# Matching a Nanobody to a Basic, Partly Greasy Surface on a Ribonuclease P Protein

Some protein surfaces ask a binder for two things at once. The site considered here is crowded with lysine and arginine, which call for acidic partners, yet between those charges lie aromatic and aliphatic residues that call for nonpolar contact. A binder must place each kind of side chain opposite the right neighbor, without crowding the surface or leaving charges poorly matched.

The target was the ribonuclease P protein component from a member of the Patescibacteria group, and the binder was a nanobody. The structures were modelled, and whether each change helped or hurt binding was likewise a computed forecast that no experiment has checked.

Target sequence: MLPRLYRLKKKSDFNRLLKNGINSRYFNESLSIKFIGRIESQENSRFGFLVAKKYFKKATLRNKIRRKLRELIGQKLSLIKPGNDIVLIAKPGIENKKSIEIDKSLKIILEQAMLFKTQTK

Starting nanobody: QVQLVESGGGLVQAGGSLRLSCAASGIVSSIDIMGWYRQAPGKERELVAGINTGNGSTYYADSVKGRFTISRDNAKNTVYLQMNSLKPEDTAVYYCAAEDLSEDYEIYWGQGTQVTVSS

The two are predicted to dock like this:
């Protein structure tokens, strides 16, 4: 479950990210990502989930995909850098993937985006 | 609107090579990702390779890593797929795709080009 403080809620913030996050884009088979750093980097990162009706016709399917992505992100919150607004975009074909496959795709895209906290010892 | 024109498909012997090209025209400034999908008979369309038009990062399906290389000509809005060491299982229709990751998320498709690898 993804707590409310970690959800990208304001439509203006969501739209700003989709329009202006062009230099912070990565993708793989199941997911694309856009993100932008906030000035107040100490605050929690916030997550939005784009599941386009054009490619996922049934509302129940779209809700299932969003729920699964929220669950997987929720499991990784302590590992993810603060201070970013992040949108995960579901690509056609994700509906045919098992949870473990989606989780692997999610880890890879977060690593590519350098959104995991750095571990230094 | 974005239009995609593919070229370079054909018949090739196993172990051979082909180079696919895809030129994008129209309103290309909104395109975030260009890449190649393929669809074999009776199978679902799958992403083979892709490239981020801004930062140049790439993706390859596991089945083609080390054999296929995607590249982009920034000046011409054209992507290429160099396919080496081709196998019969690479036989498919290959589709160029361009993705606009805006709030309305759009995928634009080419018409497809047949690649046939004979044994």
């Amino acid at each position: 479950m993804l707590p409310r403080l970690y959800r990208l809620k304001k439509k203006s913030d969501f739209n700003r990210l989709l329009k202006n996050g062009i230099n912070s884009r990565y993708f793989n088979e199941s997911l694309s990502i856009k993100f932008i750093g906030r000035i107040e980097s100490q605050e929690n990162s916030r997550f939005g989930f784009l599941v386009a009706k054009k490619y996922f016709k049934k509302a129940t399917l779209r809700n299932k995909i969003r729920r699964k992505l929220r669950e997987l992100i929720g499991q990784k919150l302590s590992l993810i850098k603060p201070g970013n607004d992040i949108v995960l975009i579901a690509k056609p074909g994700i509906e045919n993937k098992k949870s473990i496959e989606i989780d692997k795709s999610l880890k890879i895209i977060l690593e590519q985006a350098m959104l995991f906290k750095t571990q230094t010892k | 609107q974005v239009q995609l024109v593919e070229s370079g498909g054909g018949l090739v012997q196993a172990g051979g090579s082909l180079r696919l090209s895809c030129a994008a025209s129209g309103i290309v400034s909104s395109i975030d990702i260009m890449g190649w999908y393929r669809q074999a008979p009776g199978k679902e369309r799958e992403l083979v390779a892709g490239i981020n038009t801004g930062n140049g990062s790439t993706y390859y399906a596991d089945s083609v890593k080390g054999r296929f290389t995607i590249s982009r000509d920034n000046a011409k809005n054209t992507v290429y797929l160099q396919m080496n060491s081709l196998k019969p299982e690479d036989t498919a229709v290959y589709y160029c795709a361009a993705e606009d990751l805006s709030e309305d998320y759009e995928i634009y498709w080419g018409q497809g080009t047949q690649v046939t690898v004979s044994s």

Residues are numbered sequentially along each chain, not by an antibody numbering scheme. On the target, strand residues R25, Y26 and F27 faced CDR1 and CDR2 of the binder, while K34, K54, Y55, I89 and K91 lay near CDR3. The starting nanobody was the first current lead. Each candidate below was compared with the lead of its moment and replaced it only if predicted to bind better.

## The end of CDR3 and the acid in CDR1

The first candidate carried I107Y, near the end of CDR3. The binder's I107 packed against the target's Y55 and P92, and its backbone hydrogen-bonded to Y55. The substitution was predicted to be strongly deleterious, and the lead stayed unchanged. The model gave no reliable placement for Y107, so its contacts cannot be described; the larger, more polar side chain may simply have fitted poorly where isoleucine had sat.

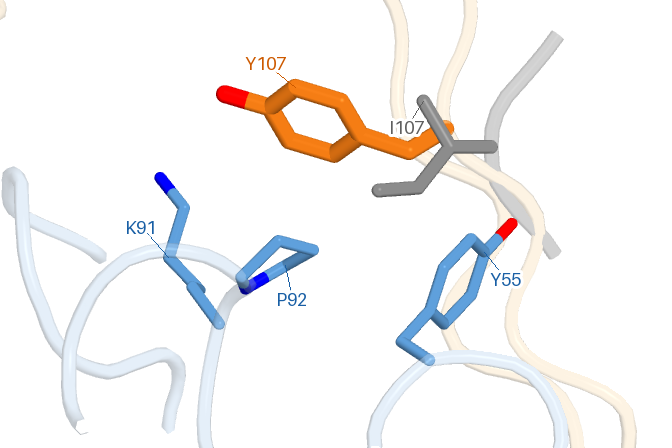
I107Y near the target's Y55, K91 and P92, with the old side chain in gray, the new one in orange and target residues in blue. These views use one predicted model apiece and draw its polar contacts as dashes; the description keeps to bonds found in a majority of the models.

The next candidate, D32T, changed CDR1. D32 lay against the target's R25 and formed a salt bridge with it. Predicted affinity decreased sharply, and D32 was kept. No dependable position emerged for T32, but threonine has no charge to offer an arginine, which probably accounts for at least part of the loss.

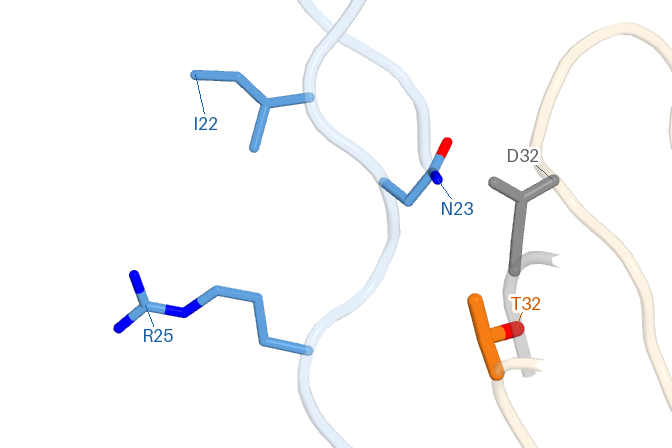
D32T in CDR1, shown with the target's I22, N23 and R25.

## The middle of CDR3, beside L18

E103G removed a whole side chain from the middle of CDR3. E103 had rested against the target's L18, an acid beside a greasy residue. This candidate was expected to be a stronger binder and became the current lead, carrying E103G forward. G103 made only faint contact with L18 and K34, and I107 no longer packed against P92. The gain therefore did not come from added contacts; relieving a mismatch between acid and leucine is one possible reason.

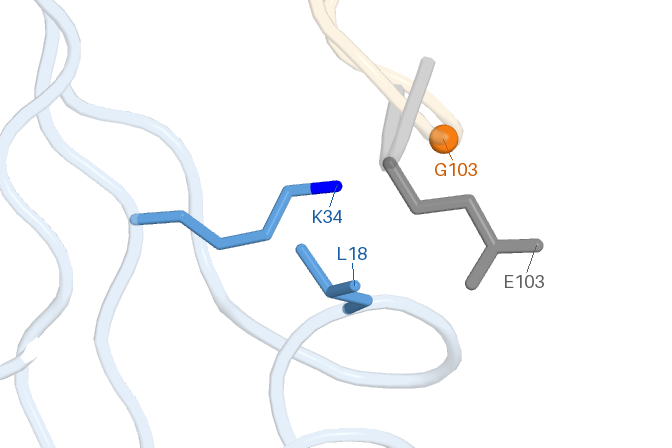
E103G near the target's L18 and K34, with the old binder laid onto the new pose.

## The surfaces facing F27 and L18

Two substitutions came together next: G50Y in CDR2 and I107V in CDR3. G50 just grazed the target's F27, while I107 packed on Y55 and hydrogen-bonded to it through its backbone. The pair was predicted to diminish binding greatly and was dropped. Neither new residue could be placed with confidence, and the result does not show which substitution did the harm, though a bulky tyrosine in place of glycine is a reasonable suspect.

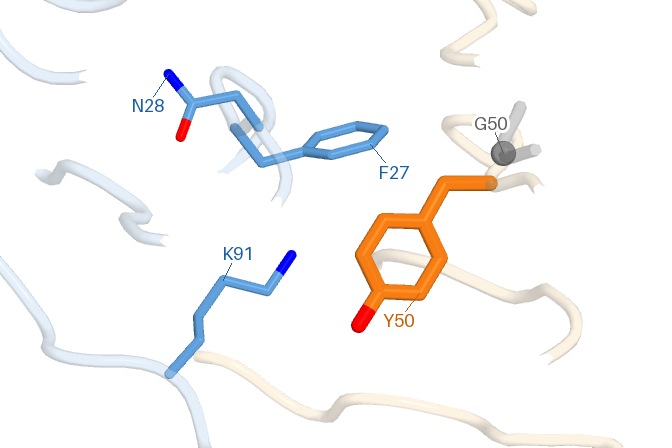
G50Y in CDR2, with the target's F27, N28 and K91.

I33V tested a small trim in CDR1, where I33 packed on the target's F27. The candidate was expected to be a weaker binder, so I33 remained. V33 still packed on F27, which means the listed contact alone does not explain the loss. Valine's smaller nonpolar surface may have covered the aromatic ring less well.

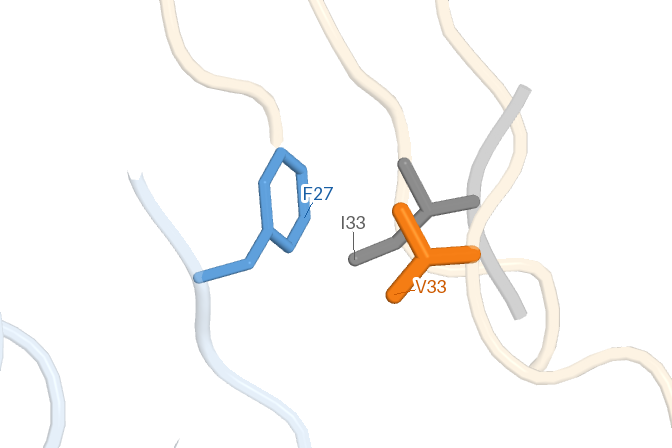
I33V in CDR1, facing the target's F27.

G103Q put a side chain back at position 103, where the lead's glycine only skimmed L18 and K34. Predicted affinity decreased, and the glycine stayed. Q103 did gain a hydrogen bond from its backbone to K34, so the contacts do not explain the result. A polar side chain near L18 may again have been a poor match, as glutamate might have been.

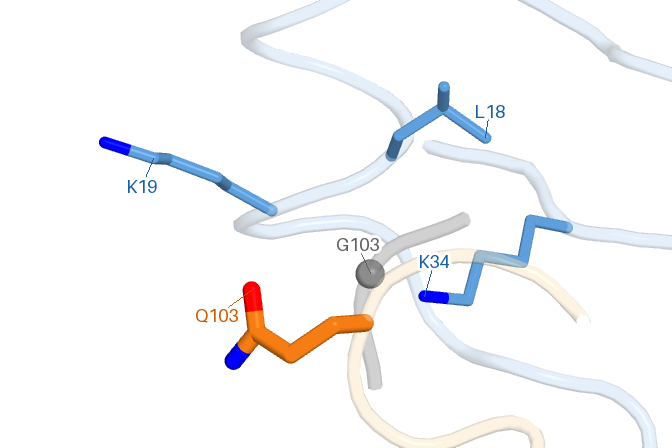
G103Q in CDR3, with the target's L18, K19 and K34.

G50F then placed an aromatic ring at position 50 without any accompanying change. As before, G50 lightly touched F27. The substitution was predicted to be highly deleterious, and the lead kept its glycine. F50 had no trustworthy placement. Because this candidate changed only position 50, it points to size there as a likely problem, even with an aromatic target residue close by.

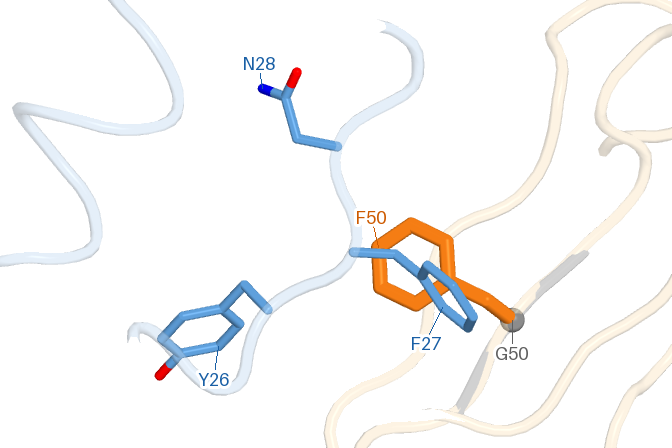
G50F near the target's Y26, F27 and N28, with the variant laid onto the earlier design's pose.

## Residue 101 and the loops around it

L101V shortened a CDR3 side chain. In the lead, L101 packed on the target's N23, and its backbone hydrogen-bonded to K34. The change was predicted to be deleterious and was not kept. V101 retained the backbone hydrogen bond but lost the packing on N23, consistent with a smaller side chain reaching less of the target.

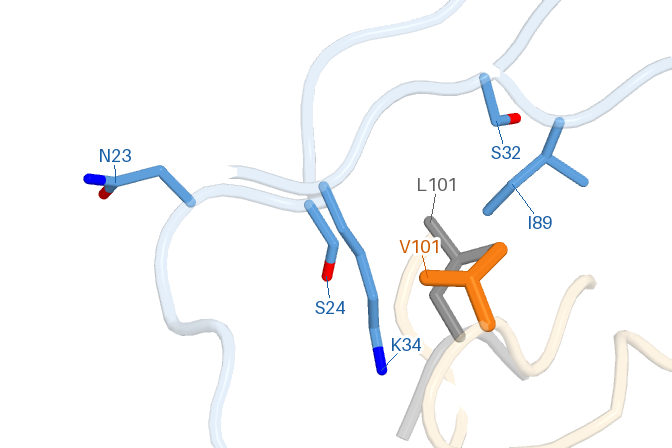
L101V in CDR3, among the target's N23, S24, S32, K34 and I89.

D32S in CDR1 and G54A in CDR2 were tried together. In the current lead, both D32 and G54 made only slight contact with R25. The pair was expected to be a weaker binder, and both original residues stayed. Neither S32 nor A54 held a steady contact with the target. Loss of the negative charge near R25 may have contributed, but the pairing leaves the share of each substitution open.

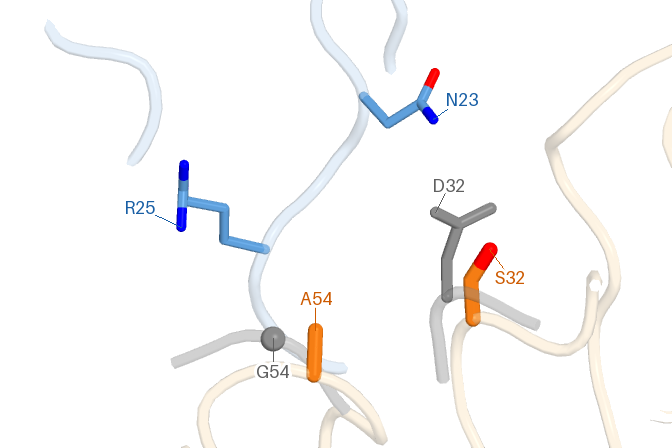
D32S and G54A, shown with the target's N23 and R25.

Another pair joined G50E in CDR2 to Y105S in CDR3. G50 brushed F27, whereas Y105 packed on the target's Y55 and I89. Predicted affinity fell steeply, and neither change was adopted. The new residues had no reliable placement. An acidic side chain replaced glycine beside an aromatic residue while a broad aromatic surface was lost elsewhere; either could have hurt, and this candidate cannot separate them.

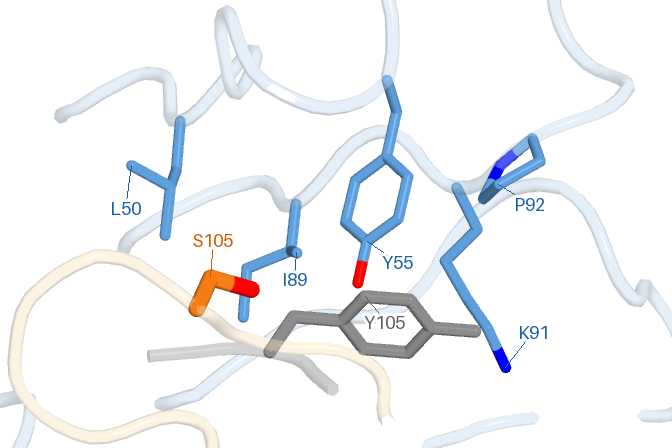
Y105S in CDR3, with the target's L50, Y55, I89, K91 and P92.

L101F moved position 101 the other way in size. L101 still packed on N23 and held K34 through its backbone. This substitution was predicted to be neutral, and without a gain the lead stayed as it was. F101 packed on R25, K34 and I89, but the backbone hydrogen bond disappeared. Elsewhere, D32 packed on I22 and formed a salt bridge with K34, while I33 packed on R25. Gains and losses may have roughly cancelled.

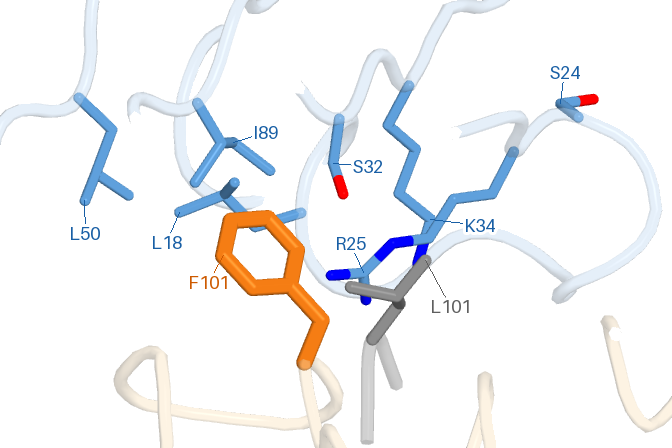
L101F in CDR3, with the target's L18, S24, R25, S32, K34, L50 and I89.

Y105K and E106R altered neighboring CDR3 residues together. Y105 packed on Y55 and I89, and E106 formed a salt bridge with K54. The pair was expected to be a far weaker binder and was rejected. No confident contacts could be assigned to K105 or R106. Bringing two positive charges to a lysine-rich area, while removing an acid, probably invited repulsion, although the individual effects remain unknown.

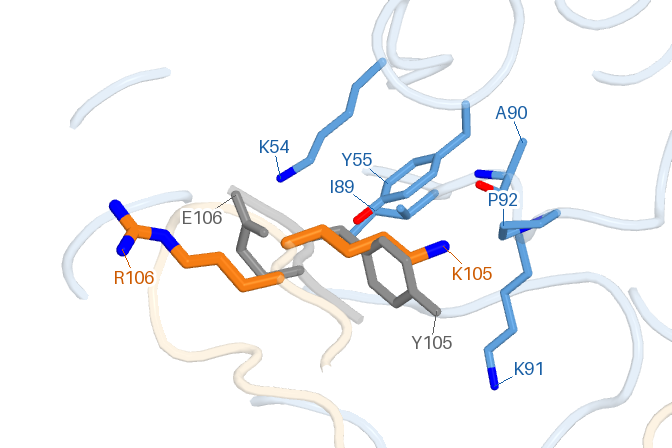
Y105K and E106R near the target's K54, Y55, I89, A90, K91 and P92, with the variant laid onto the earlier design's pose.

## CDR2 along R25 and Y26

N52D exchanged an amide for an acid in CDR2. N52 packed on the target's R25 and hydrogen-bonded to its backbone. The substitution was predicted to boost binding, so D52 joined G103 in the current lead. D52 now formed a salt bridge with R25. Opposite charges offer a straightforward explanation: the new acid suited the arginine better than the neutral amide had.

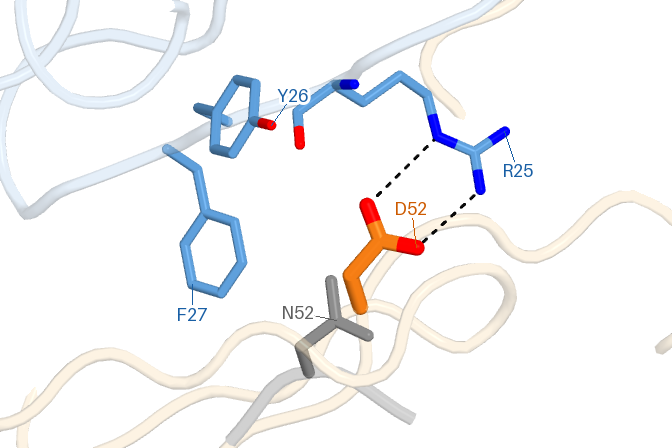
N52D in CDR2, with the target's R25, Y26 and F27.

S57N in CDR2 arrived with D100N in CDR3. S57 only grazed Y26 and F27, and D100 had no steady contact with the target. Together they were predicted to be beneficial, and both were carried forward. N57 packed on Y26 and hydrogen-bonded to the backbone of R25, while N100 still touched nothing steadily. Elsewhere, L47 packed on F27, N55 hydrogen-bonded to the backbone of I22, and Y105 packed on K91. The longer, polar asparagine at 57 plausibly helped, but D100N was never separated from it.

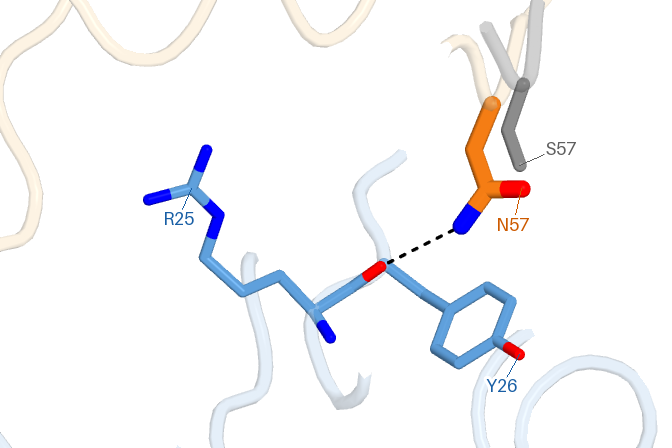
S57N in CDR2, with the target's R25 and Y26.

## The aromatic contacts and the edge of CDR2

I33L returned to the CDR1 residue packed on F27. The substitution was predicted to leave binding about the same, so I33 stayed. L33 also packed on F27, although Y105 lost its packing on K91. Leucine and isoleucine are similar in size and equally nonpolar, a likely reason for the near tie.

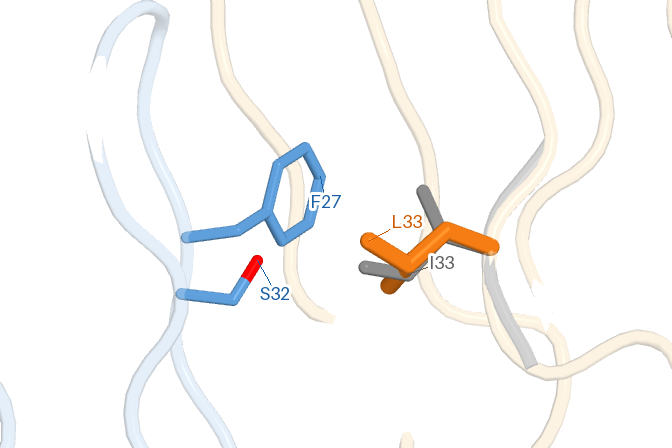
I33L in CDR1, with the target's F27 and S32.

G54N and Y59M changed two CDR2 positions. G54 made slight contact with I22 and R25, while Y59 packed on F27 and N28. This pair was predicted to diminish binding and was set aside. N54 merely touched R25, and M59 kept F27 but not N28. N55 lost its hydrogen bonds to the backbones of I22 and R25, and N57 lost its own to R25. Those losses fit a weaker interface, but not a verdict on either substitution alone.

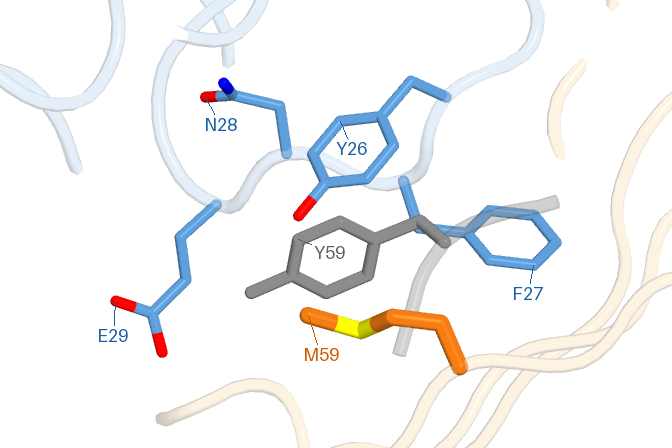
Y59M in CDR2, with the target's Y26, F27, N28 and E29.

Y105T tested the CDR3 tyrosine by itself. In the lead, Y105 packed on Y55, I89, K91 and P92. The candidate was expected to be a much weaker binder, and the tyrosine was retained. T105 made only light contact with L50, K54, Y55 and I89. I107 regained packing on P92, but this did not offset the forecast loss. The small side chain probably could not replace the tyrosine's broad aromatic surface.

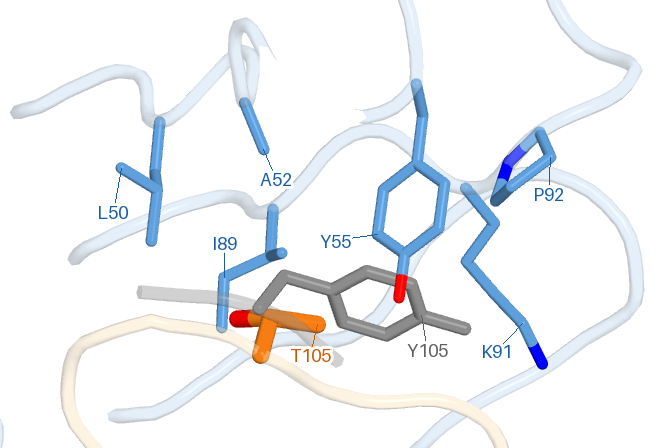
Y105T in CDR3, with the target's L50, A52, Y55, I89, K91 and P92.

Y59K likewise changed one aromatic residue, this time in CDR2. Y59 packed on F27 and N28. Predicted affinity decreased greatly, and Y59 stayed. K59 still packed on F27 but lost N28, and the hydrogen bonds from N55 to the backbones of I22 and R25, and from N57 to that of R25, were gone. Replacing an aromatic ring with a positive charge was probably a poor exchange on so basic a surface.

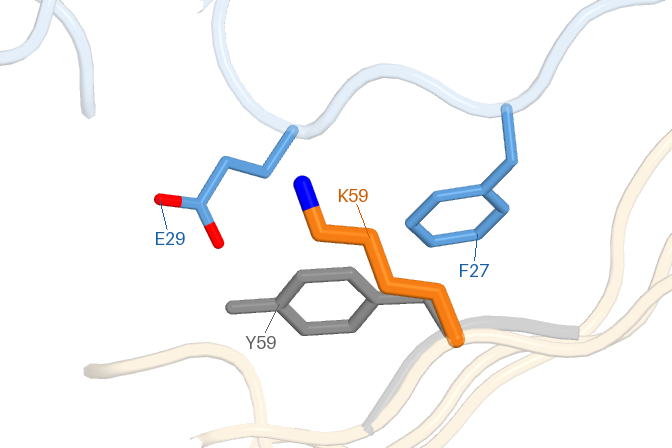
Y59K near the target's F27 and E29, with the old binder laid onto the new pose.

N57D offered an acid where N57 packed on Y26 and hydrogen-bonded to the backbone of R25. The candidate was expected to be a weaker binder, so N57 remained in the lead. The whole pose shifted, leaving D57 with only a glancing contact to F27. N55 lost its hydrogen bonds to I22 and R25, and L47 lost its packing on E29. New contacts included backbone hydrogen bonds from D32 to R25 and from L47 to E29, plus L101 packing on R25. The added charge evidently found no salt bridge to repay the lost asparagine contacts.

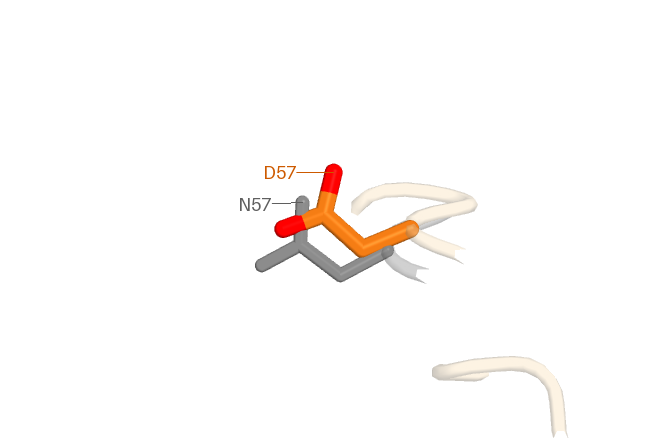
N57D after the shift in pose, with the old binder laid onto the new one and no target residue close enough to be drawn.

## The assembled interface

The overall best design carried E103G, N52D, S57N and D100N. It was predicted to bind far more strongly than the starting nanobody, though its modelled interface was only moderately confident.

Final nanobody: QVQLVESGGGLVQAGGSLRLSCAASGIVSSIDIMGWYRQAPGKERELVAGIDTGNGNTYYADSVKGRFTISRDNAKNTVYLQMNSLKPEDTAVYYCAAENLSGDYEIYWGQGTQVTVSS

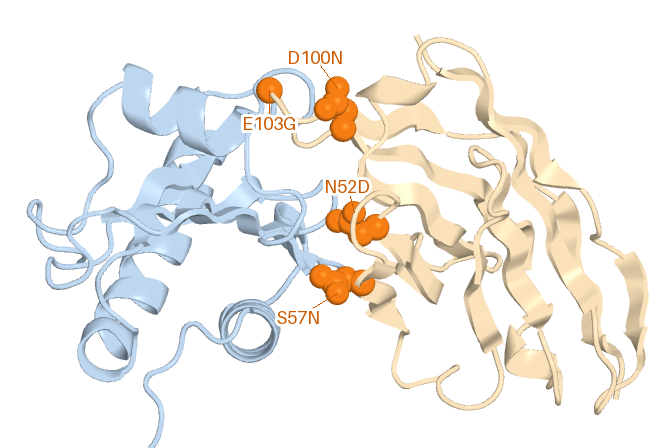
The whole final complex, with the target in pale blue, the binder in pale orange and the side chains that differ from the start as orange spheres.

## What this target wants from a binder

The predictions favor acids placed directly opposite the target's basic residues. D52 was preferred to asparagine beside R25, and D32 to threonine; D32S also scored poorly, but only alongside G54A. E106 and E99 formed salt bridges with K54 and K91. E106 was changed only together with Y105, and E99 never, so their importance is inferred from contacts. Acid was not welcome everywhere: at position 57, asparagine was favored over aspartate, and its apparent advantage over serine came with D100N.

Nonpolar contacts need adequate size. Facing F27, position 33 favored isoleucine or leucine over valine, and position 101 tolerated leucine or phenylalanine better than valine. Tyrosine was strongly favored over threonine at 105 and over lysine at 59. At 107, isoleucine was strongly favored over tyrosine, while valine remains unresolved because it was tested only with G50Y.

Finally, some positions want very little. Glycine was strongly favored over phenylalanine at 50, and over both glutamate and glutamine at 103. Position 54 was altered only in pairs, so its preference is still open. For this site, the predictions advise matching charge precisely, keeping the aromatic anchors, and avoiding bulk at 50 or polar side chains beside L18.